# Reviewing a minibinder against a Trichomonas vaginalis KilA-N domain-containing protein

The target is a KilA-N domain-containing protein from Trichomonas vaginalis.

Target sequence: MSTTENTTTVIVHEAINEEYEWVQFNKQLRLIRSVKDDMYQMQSILTACYAPDTKLPKDWFRNQSTQELLSEAQRDILFSENSEEQRVGKKPQSPKLYENREKLPNGLRGYYVHRLLVNAVAMWASPRYAWYIYRLLDKIHRQEREEMENKLEAKDKSIQKRIPRSVPKGRKEL

Starting binder sequence: QLSEEEEEEEIRRILRQLLRAFKEFRERFGGDGGGDDDDDDDDEFSRSKRRRTFLRKIEELALRFFFLVIAYINNN

Predicted structure:
């Protein structure tokens, strides 16, 4: 009896407690998310990326490129997202870009990063992931260029059809 | 496995959806109030709720993208 198959994987949000949840694609691929401020546990990102045990969250922060990224993000995030939510009286005090959280149950402790930094950590944690992303962006860029060139070519052909090549001696109604 | 090209096409489709969602978010919530039908009462609570809902949609797409790519590259 061939019944329904697992054809679609849906991201499942499973509460751990009132403040933290699993965001999971399956049991191997899951992240710990802080519901209050949308931050993600860095260790869970490393684990989902199959990072080697020799890569620790603190190692990422020691990279000069990380410090430069954090500097740019701090300028941008501090002033870009919280204006309207702060004025509504919500507790907006835009979360830090990262925070080490130690007063938590086992398994939830460690560094947490802003949601926009998840991909940066993932690319550091997994060079294979990073390289695939670069190739994917290149493919999309080439595909968009080809689509633009095709649209311009079709538009050019349409314009040529409307331009009378031979000069008509009569009027248009001729 | 028979769908390696289809898996990569799905990943590209999700990334395009992400890029489009970011563009739409900027247009709807980036202060582009001119020219739209602004006839309803300006309820700050409802507007803030719609903004948060849209951002959660973007986050879900980003997570789906991340997981699909990780799954794809580790199946080889």
């Amino acid at each position: 009896m061939s019944t329904t198959e697992n054809t679609t994987t849906v991201i499942v949000h499973e509460a751990i407690n009132e403040e933290y949840e699993w965001v999971q694609f399956n049991k191997q691929l899951r992240l710990i998310r802080s519901v209050k401020d949308d931050m993600y546990q860095m260790q869970s990102i490393l684990t989902a990326c199959y990072a080697p045990d020799t890569k620790l969250p603190k190692d990422w922060f020691r990279n000069q490129s990380t410090q430069e990224l954090l500097s740019e993000a701090q300028r941008d995030i501090l002033f870009s997202e919280n204006s309207e939510e702060q004025r509504v009286g919500k507790k907006p005090q835009s979360p830090k870009l990262y925070e080490n959280r130690e007063k938590l149950p086992n398994g939830l402790r460690g560094y947490y990063v802003h949601r926009l930094l998840v991909n940066a950590v993932a690319m550091w944690a997994s060079p294979r992931y990073a390289w695939y992303i670069y190739r994917l962006l290149d493919k999309i860029h080439r595909q968009e260029r080809e689509e633009m060139e095709n649209k311009l070519e079709a538009k050019d052909k349409s314009i040529q059809k409307r331009i009378p090549r031979s000069v008509p001696k009569g009027r248009k109604e001729l | 496995q028979l769908s390696e090209e289809e898996e990569e096409e799905e990943i590209r489709r999700i990334l395009r959806q992400l890029l489009r969602a970011f563009k739409e978010f900027r247009e709807r919530f980036g202060g582009d109030g001119g020219g739209d039908d602004d006839d309803d009462d300006d309820d700050e609570f409802s507007r803030s709720k719609r903004r948060r809902t849209f951002l959660r949609k973007i986050e879900e797409l980003a997570l789906r993208f991340f997981f699909l790519v990780i799954a794809y590259i580790n199946n080889n």

All structures and binding outcomes here are computed predictions, and none comes from an experiment.

## Trial 1: R47M and A71S

Swapping in R47M and A71S on the binder's second helix is predicted to be tolerated, without clear gain. Binder R47 gives up a salt bridge with target E84, and methionine finds no lasting partner. Serine at 71 only grazes target F25 and L29, as alanine does. The salt bridge therefore appears dispensable. The starting design remains the baseline.

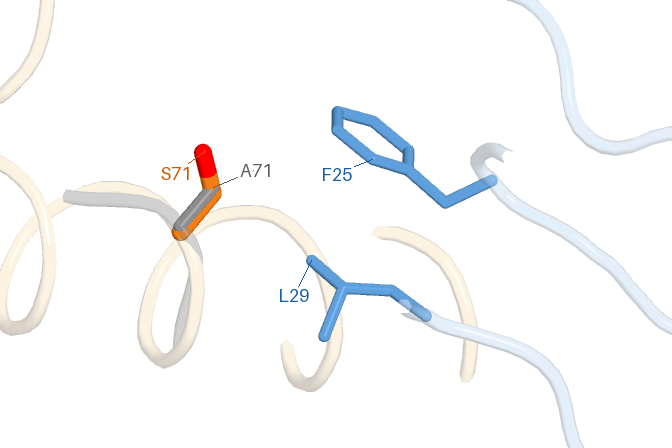
A71S beside target F25 and L29, with the old side chain in gray, the new one in orange and target residues in blue. Dashes in these pictures mark polar contacts in a single prediction; a bond that most other predictions lack is treated as absent in the text.

## Trial 2: I11S and F67V

With I11S on the first helix and F67V on the second, the binder is predicted to bind far more weakly. Binder I11 rests against target Y132, which serine hardly reaches. Binder F67 spreads across target I11, V23, F25, L29, R30 and L31, while valine keeps only F25 and L29. The binder also shifts, and its E8 loses hold of target Y132. Lost hydrophobic contact at either site could be responsible, and neither swap is kept.

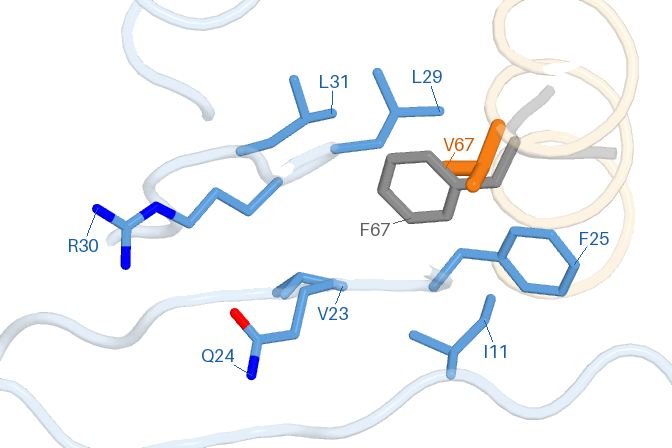
F67V with target I11, V23, F25, L29, R30 and L31.

## Trial 3: L68M and I70L

The second-helix swaps L68M and I70L leave predicted binding about the same. Methionine at 68 takes over leucine's contact with target F25. Leucine at 70 keeps target L29, C49 and Y129 and trades Y50 for A48. Both sites seem to accept another nonpolar side chain of similar size. The baseline is unchanged.

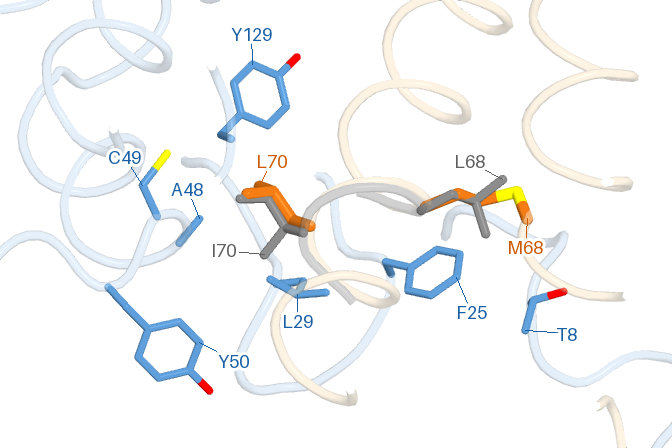
I70L and L68M among target F25, L29, A48, C49, Y50 and Y129.

## Trial 4: R12M and F66V

The predicted effect of R12M with F66V is roughly neutral. On the first helix, R12 lies along target L136 and I140 but brings its positive charge near target K139. Methionine contacts all of these without the repulsion. On the second helix, F66 sits among target L31, A48, C49, A122 and Y129, whereas valine, in a shifted pose, meets only N119 and Y129. A gain at 12 may offset a loss at 66, though the pair cannot establish that. Neither swap carries forward.

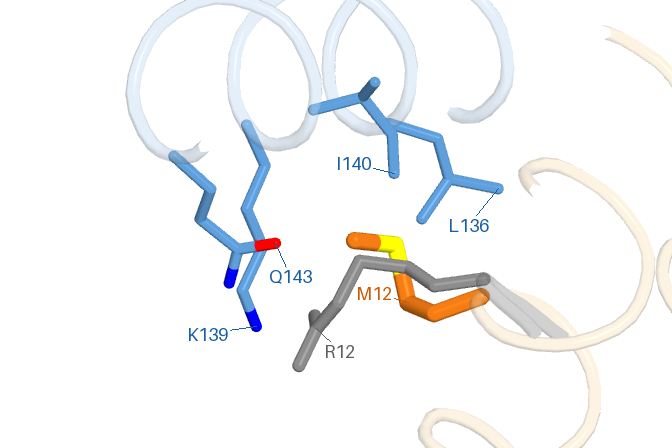
R12M next to target L136, K139, I140 and Q143.

## Trial 5: L15M and R64M

L15M and R64M make the design about as likely to bind as the baseline, by the model. On the first helix, M15 keeps target L136 and I140 and adds L137. On the second, R64 only skims the surface, while M64 settles against target T9, V10, I11 and F25. The added packing may be balanced by losses elsewhere, including the hydrogen bonds from binder E8 to target Y132 and from binder E60 to target H13. The baseline stands.

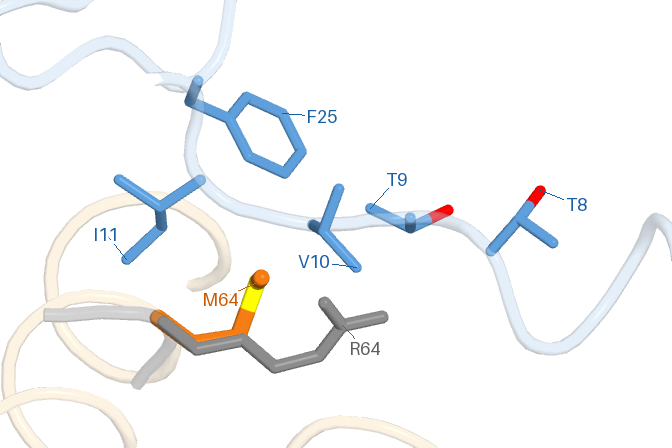
R64M alongside target T8, T9, V10, I11 and F25.

## Trial 6: R52I and F66V

Together, R52I and F66V on the second helix are predicted to be severely damaging. Binder R52 only brushes target E85, and isoleucine makes no stable contact. Valine at 66 retains just Y129 from the target pocket around the phenyl ring. An underfilled pocket is a plausible cause. Since F66V is tolerated alongside R12M, however, its partner matters: M12 may compensate there, or I52 may carry a cost of its own here. Both swaps are dropped.

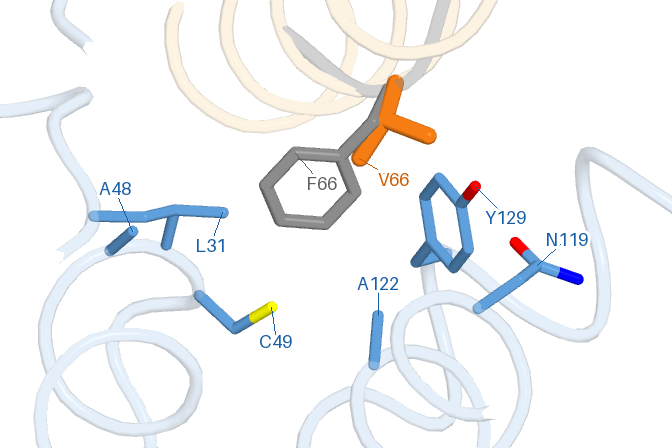
F66V amid target L31, A48, C49, N119, A122 and Y129.

## Trial 7: E8Y and V69W

E8Y on the first helix and V69W on the second make the design far less likely to bind, by the model. In the baseline, E8 hydrogen-bonds to target Y132 and forms a salt bridge with target K139, while V69 nestles among target Y129, Y132 and I133. The variant cannot be placed reliably, so its contacts are unknown. Tyrosine removes a complementary charge and tryptophan may be too bulky, but these are inferences from the old structure. The baseline stays.

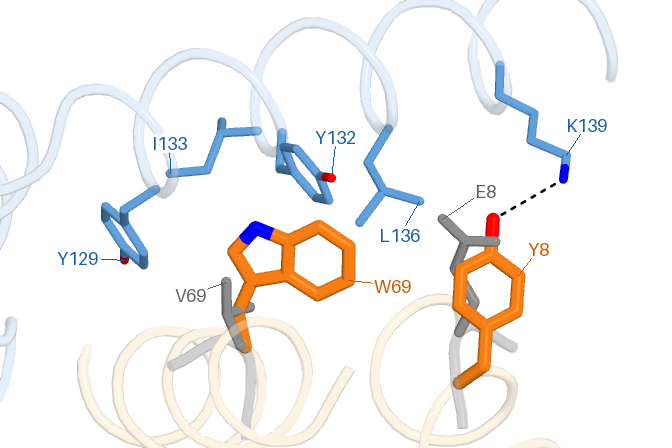
V69W and E8Y with target Y129, Y132, I133, L136 and K139.

## Trial 8: L55R and L63Y

The second-helix pair L55R and L63Y is predicted to be tolerated, with little net change. Binder L55 is only in glancing contact with target R115, and arginine has no steady partner. Tyrosine at 63 preserves leucine's contacts with target V23 and Y40, reaches target I11 and adds a hydrogen bond to Y40. Binder E59 meanwhile loses its own hydrogen bond to that residue, so the changes may cancel. Neither swap is adopted.

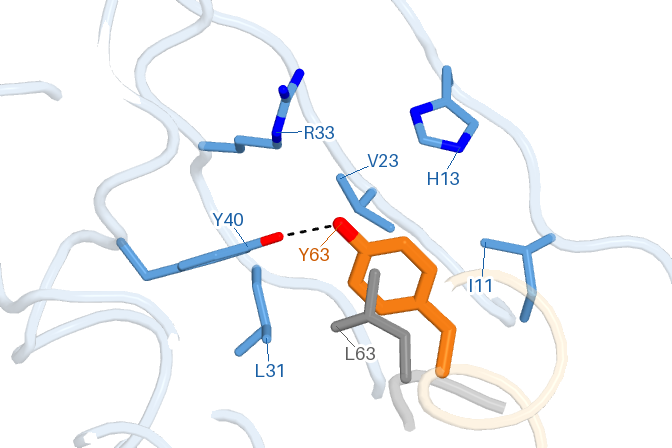
L63Y near target I11, H13, V23, R33 and Y40.

## Trial 9: R16S and L63G

For R16S with L63G, the predicted effect is negative. Serine on the first helix loses the hydrogen bond that the longer R16 makes to target Q143. Glycine on the second gives up leucine's contacts with target V23 and Y40, leaving only a faint touch on target I11. Either loss could matter, as could glycine's tendency to destabilize helices. The baseline keeps R16 and L63.

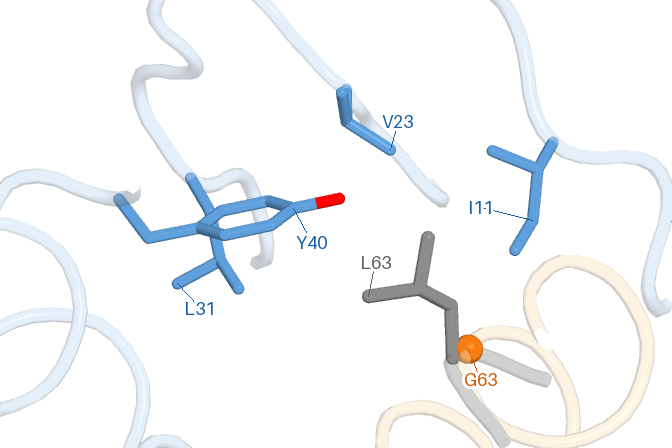
L63G with target I11, V23, L31 and Y40.

## Trial 10: R12K and I73Y

A binder carrying R12K and I73Y is predicted to bind more weakly. Lysine keeps the positive charge at 12 and the contact with target L136, but loses I140. Near the end of the second helix, I73 lies against target R128, Y129 and Y132, with a backbone hydrogen bond to R128. Tyrosine keeps only the packing against R128, and the pose moves. The ring may fit this site less well than a branched aliphatic chain, though lysine could share the blame. The pair is set aside.

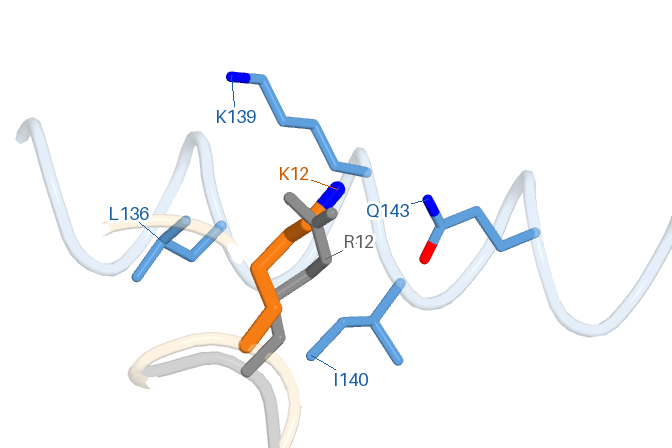
R12K beside target L136, K139, I140 and Q143.

## Trial 11: F67S and N75T

F67S and N75T, both on the second helix, are predicted to be advantageous. Serine keeps only target F25 from the broad footprint of F67, and threonine just reaches target Q28 where asparagine has no stable contact. These local changes do not explain the gain.

The binder does move, however. Its E59 exchanges a salt bridge with target R33 for one with R115, and its R26 gains one with target D76. Removing the ring may permit a more favorable seating. Smaller size is no guarantee, since F67V fares badly alongside I11S, and the E59 exchange also occurs in trials that bring no gain. This design becomes the baseline.

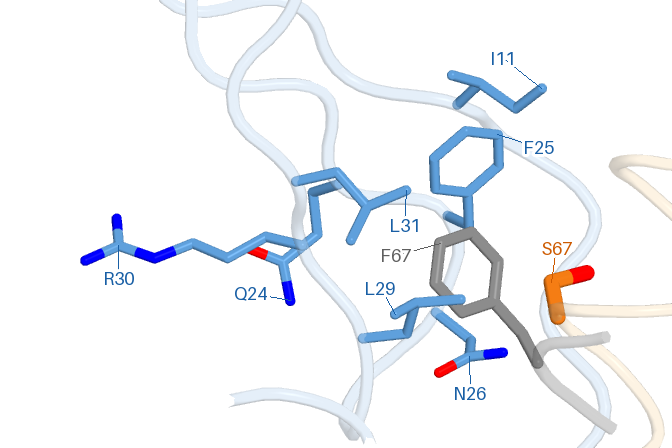
F67S facing target I11, F25, N26, L29, R30 and L31.

## Trial 12: L55E and F66I

Adding L55E and F66I to the second helix has a strongly negative predicted effect. In the new baseline, L55 lightly touches target L116, and F66 sits among target L29, L31, C49, V118, A122 and Y129. No dependable pose emerges for the variant. Like valine, isoleucine is β-branched and may fill this pocket poorly, although the new negative charge at 55 could also contribute. Neither swap is retained.

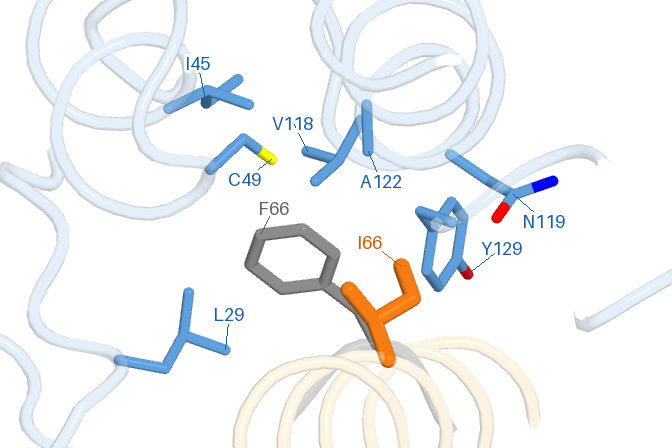
F66I surrounded by target L29, I45, C49, V118, A122 and Y129.

## Trial 13: R12L and I70V

With R12L and I70V, the design is predicted to bind more tightly. Leucine on the first helix keeps arginine's contacts with target L136, K139 and I140 while removing the positive charge beside K139. Valine on the second holds target L29 and Y129 but lets go of C49. Relief of repulsion on a largely hydrophobic patch is the likelier explanation and fits the trials with M12 and K12, although no trial isolates position 12. Both swaps join F67S and N75T in the baseline.

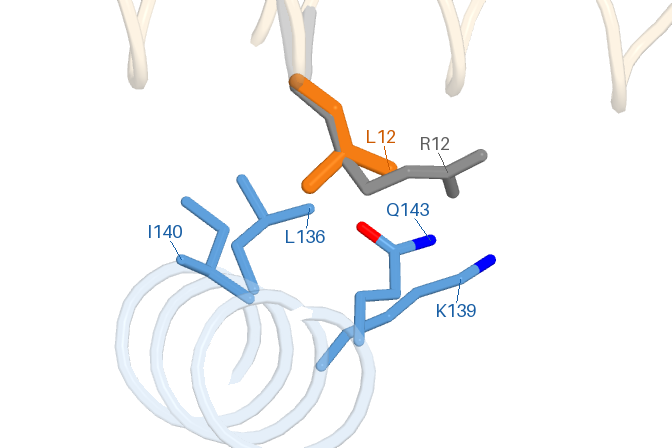
R12L against target L136, K139, I140 and Q143.

## Trial 14: E59L and S67R

By the model, E59L and S67R on the second helix leave the design much less likely to bind. Binder E59 contacts target R115 and L116 and forms a salt bridge with R115, despite lying near the acidic target D38. Leucine still touches R115 but cannot pair with its charge. Arginine at 67 adds target L29 to serine's contact with target F25. The pose shifts, separating binder F22 and F25 from the target loop at I77 and L78. The lost salt bridge, the renewed bulk at 67, or both may unseat the binder. The baseline holds.

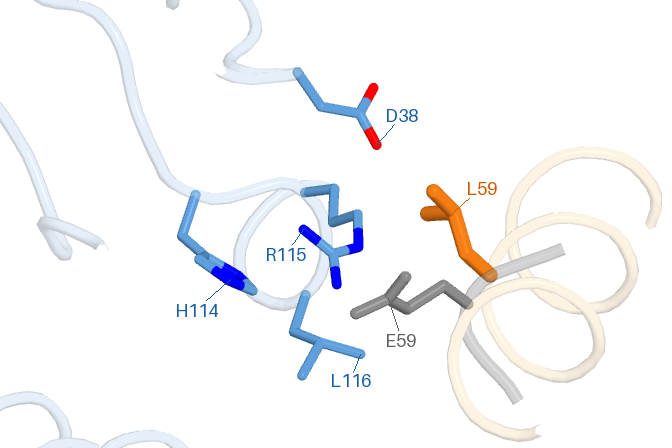
E59L near target D38, H114, R115 and L116.

## Trial 15: F45M and F65W

The second-helix swaps F45M and F65W are predicted to be highly damaging. Position 45 has no lasting target contact with either side chain. Binder F65 leans on target I133 and L136, while tryptophan keeps I133 and trades L136 for N119. The neighboring binder F66 also loses target I45. These changes are modest for so large a drop. The bigger ring may fit poorly, or M45 may affect the binder's own fold. Both swaps are discarded.

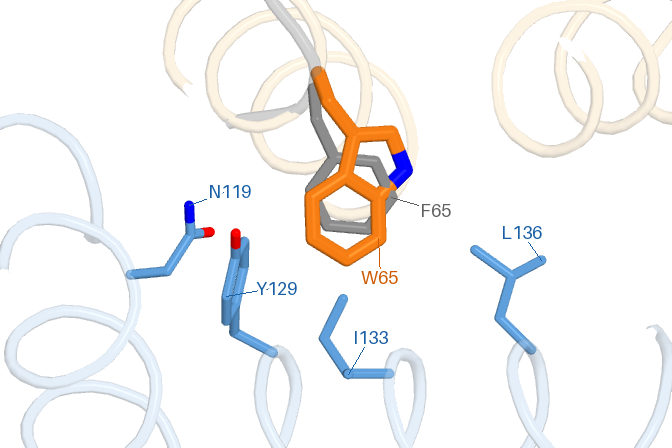
F65W with target N119, Y129, I133 and L136.

## Trial 16: F65M and V69Y

Combining F65M and V69Y, a turn apart on the second helix, gives a design predicted to bind more weakly. Methionine keeps target I133 but loses L136, and tyrosine keeps target Y129 and Y132 but loses I133. As the pose changes, binder L15 and L19 gain contacts around target L137, while the first helix loses its hold on target D76 and L78. The result suggests that this surface suits phenylalanine at 65 together with a compact residue at 69. The baseline is unchanged.

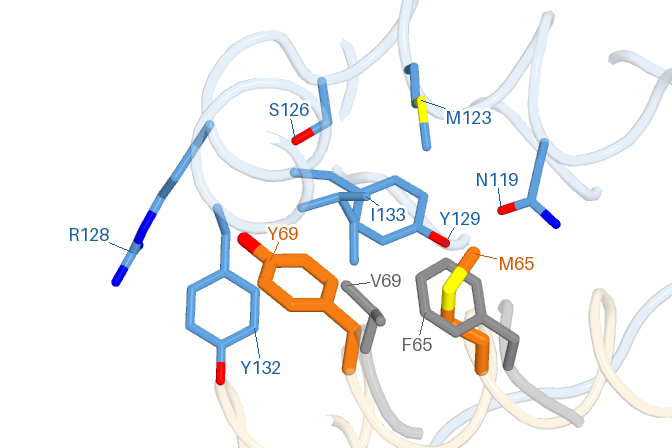
V69Y and F65M among target N119, R128, Y129, Y132 and I133.

## Trial 17: E44M and N76D

E44M and N76D have essentially no predicted effect. On the second helix, E44 only grazes target E85, and methionine rests against target E84 instead. Position 76, at the binder's tail, has no steady target contact as either residue. Neither site appears to contribute much, and the swaps are not carried forward.

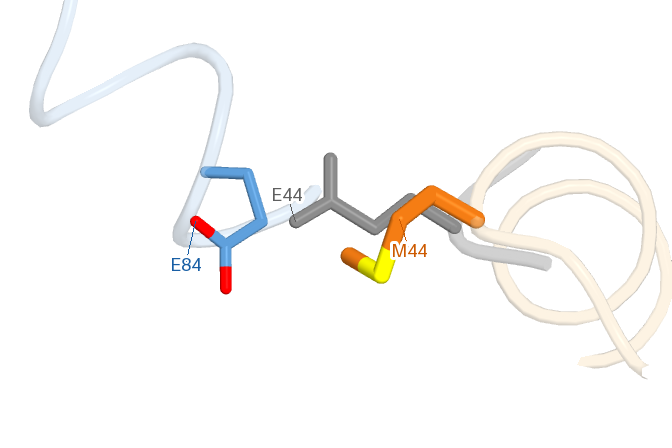
E44M beside target E84.

## The design with R12L, F67S, I70V and N75T

The best design overall is the baseline set in trial 13. By the model it is far more likely to bind than the starting design, and its interface is predicted with confidence.

Final binder sequence: QLSEEEEEEEILRILRQLLRAFKEFRERFGGDGGGDDDDDDDDEFSRSKRRRTFLRKIEELALRFFSLVVAYINTN

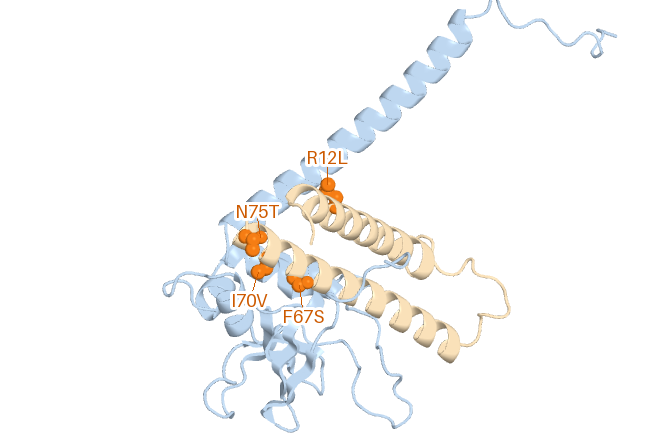
The whole final complex, with the target in pale blue, the binder in pale orange and the side chains of R12L, F67S, I70V and N75T as orange spheres.

## What this target wants from a binder

The predictions favor a hydrophobic core on the binder's second helix, although every trial pairs its swaps, so preferences at single positions remain inferences. Phenylalanine at 66 fills the pocket of target L29, L31, I45, C49, V118, A122 and Y129, and phenylalanine at 65 covers target I133 and L136. Aliphatic side chains at 69, 70 and 73 gather around target Y129, with valine, isoleucine and leucine all workable at 70. Position 63 appears to need a substantial side chain against target Y40, such as leucine or, in the starting pose, tyrosine.

On the first helix, the predictions favor uncharged, nonpolar residues at 12 and 15 against target L136 and I140. Binder E8 and I11 engage target Y132, and binder R16 reaches target Q143 and E144. The preferred seating has a small serine at 67, binder E59 paired with target R115, binder R26 paired with target D76, and binder F22 and F25 on the target loop at I77 and L78.

Designs fare worse in the predictions when they include aromatic rings at 69 or 73, replacements for F65, glycine at 63, or leucine at 59 with arginine at 67. The same holds for the pairs that remove binder E8, I11 or R16. Shrinking F66 is risky, being tolerated only alongside R12M, and a positive charge at 12, next to target K139, seems best avoided.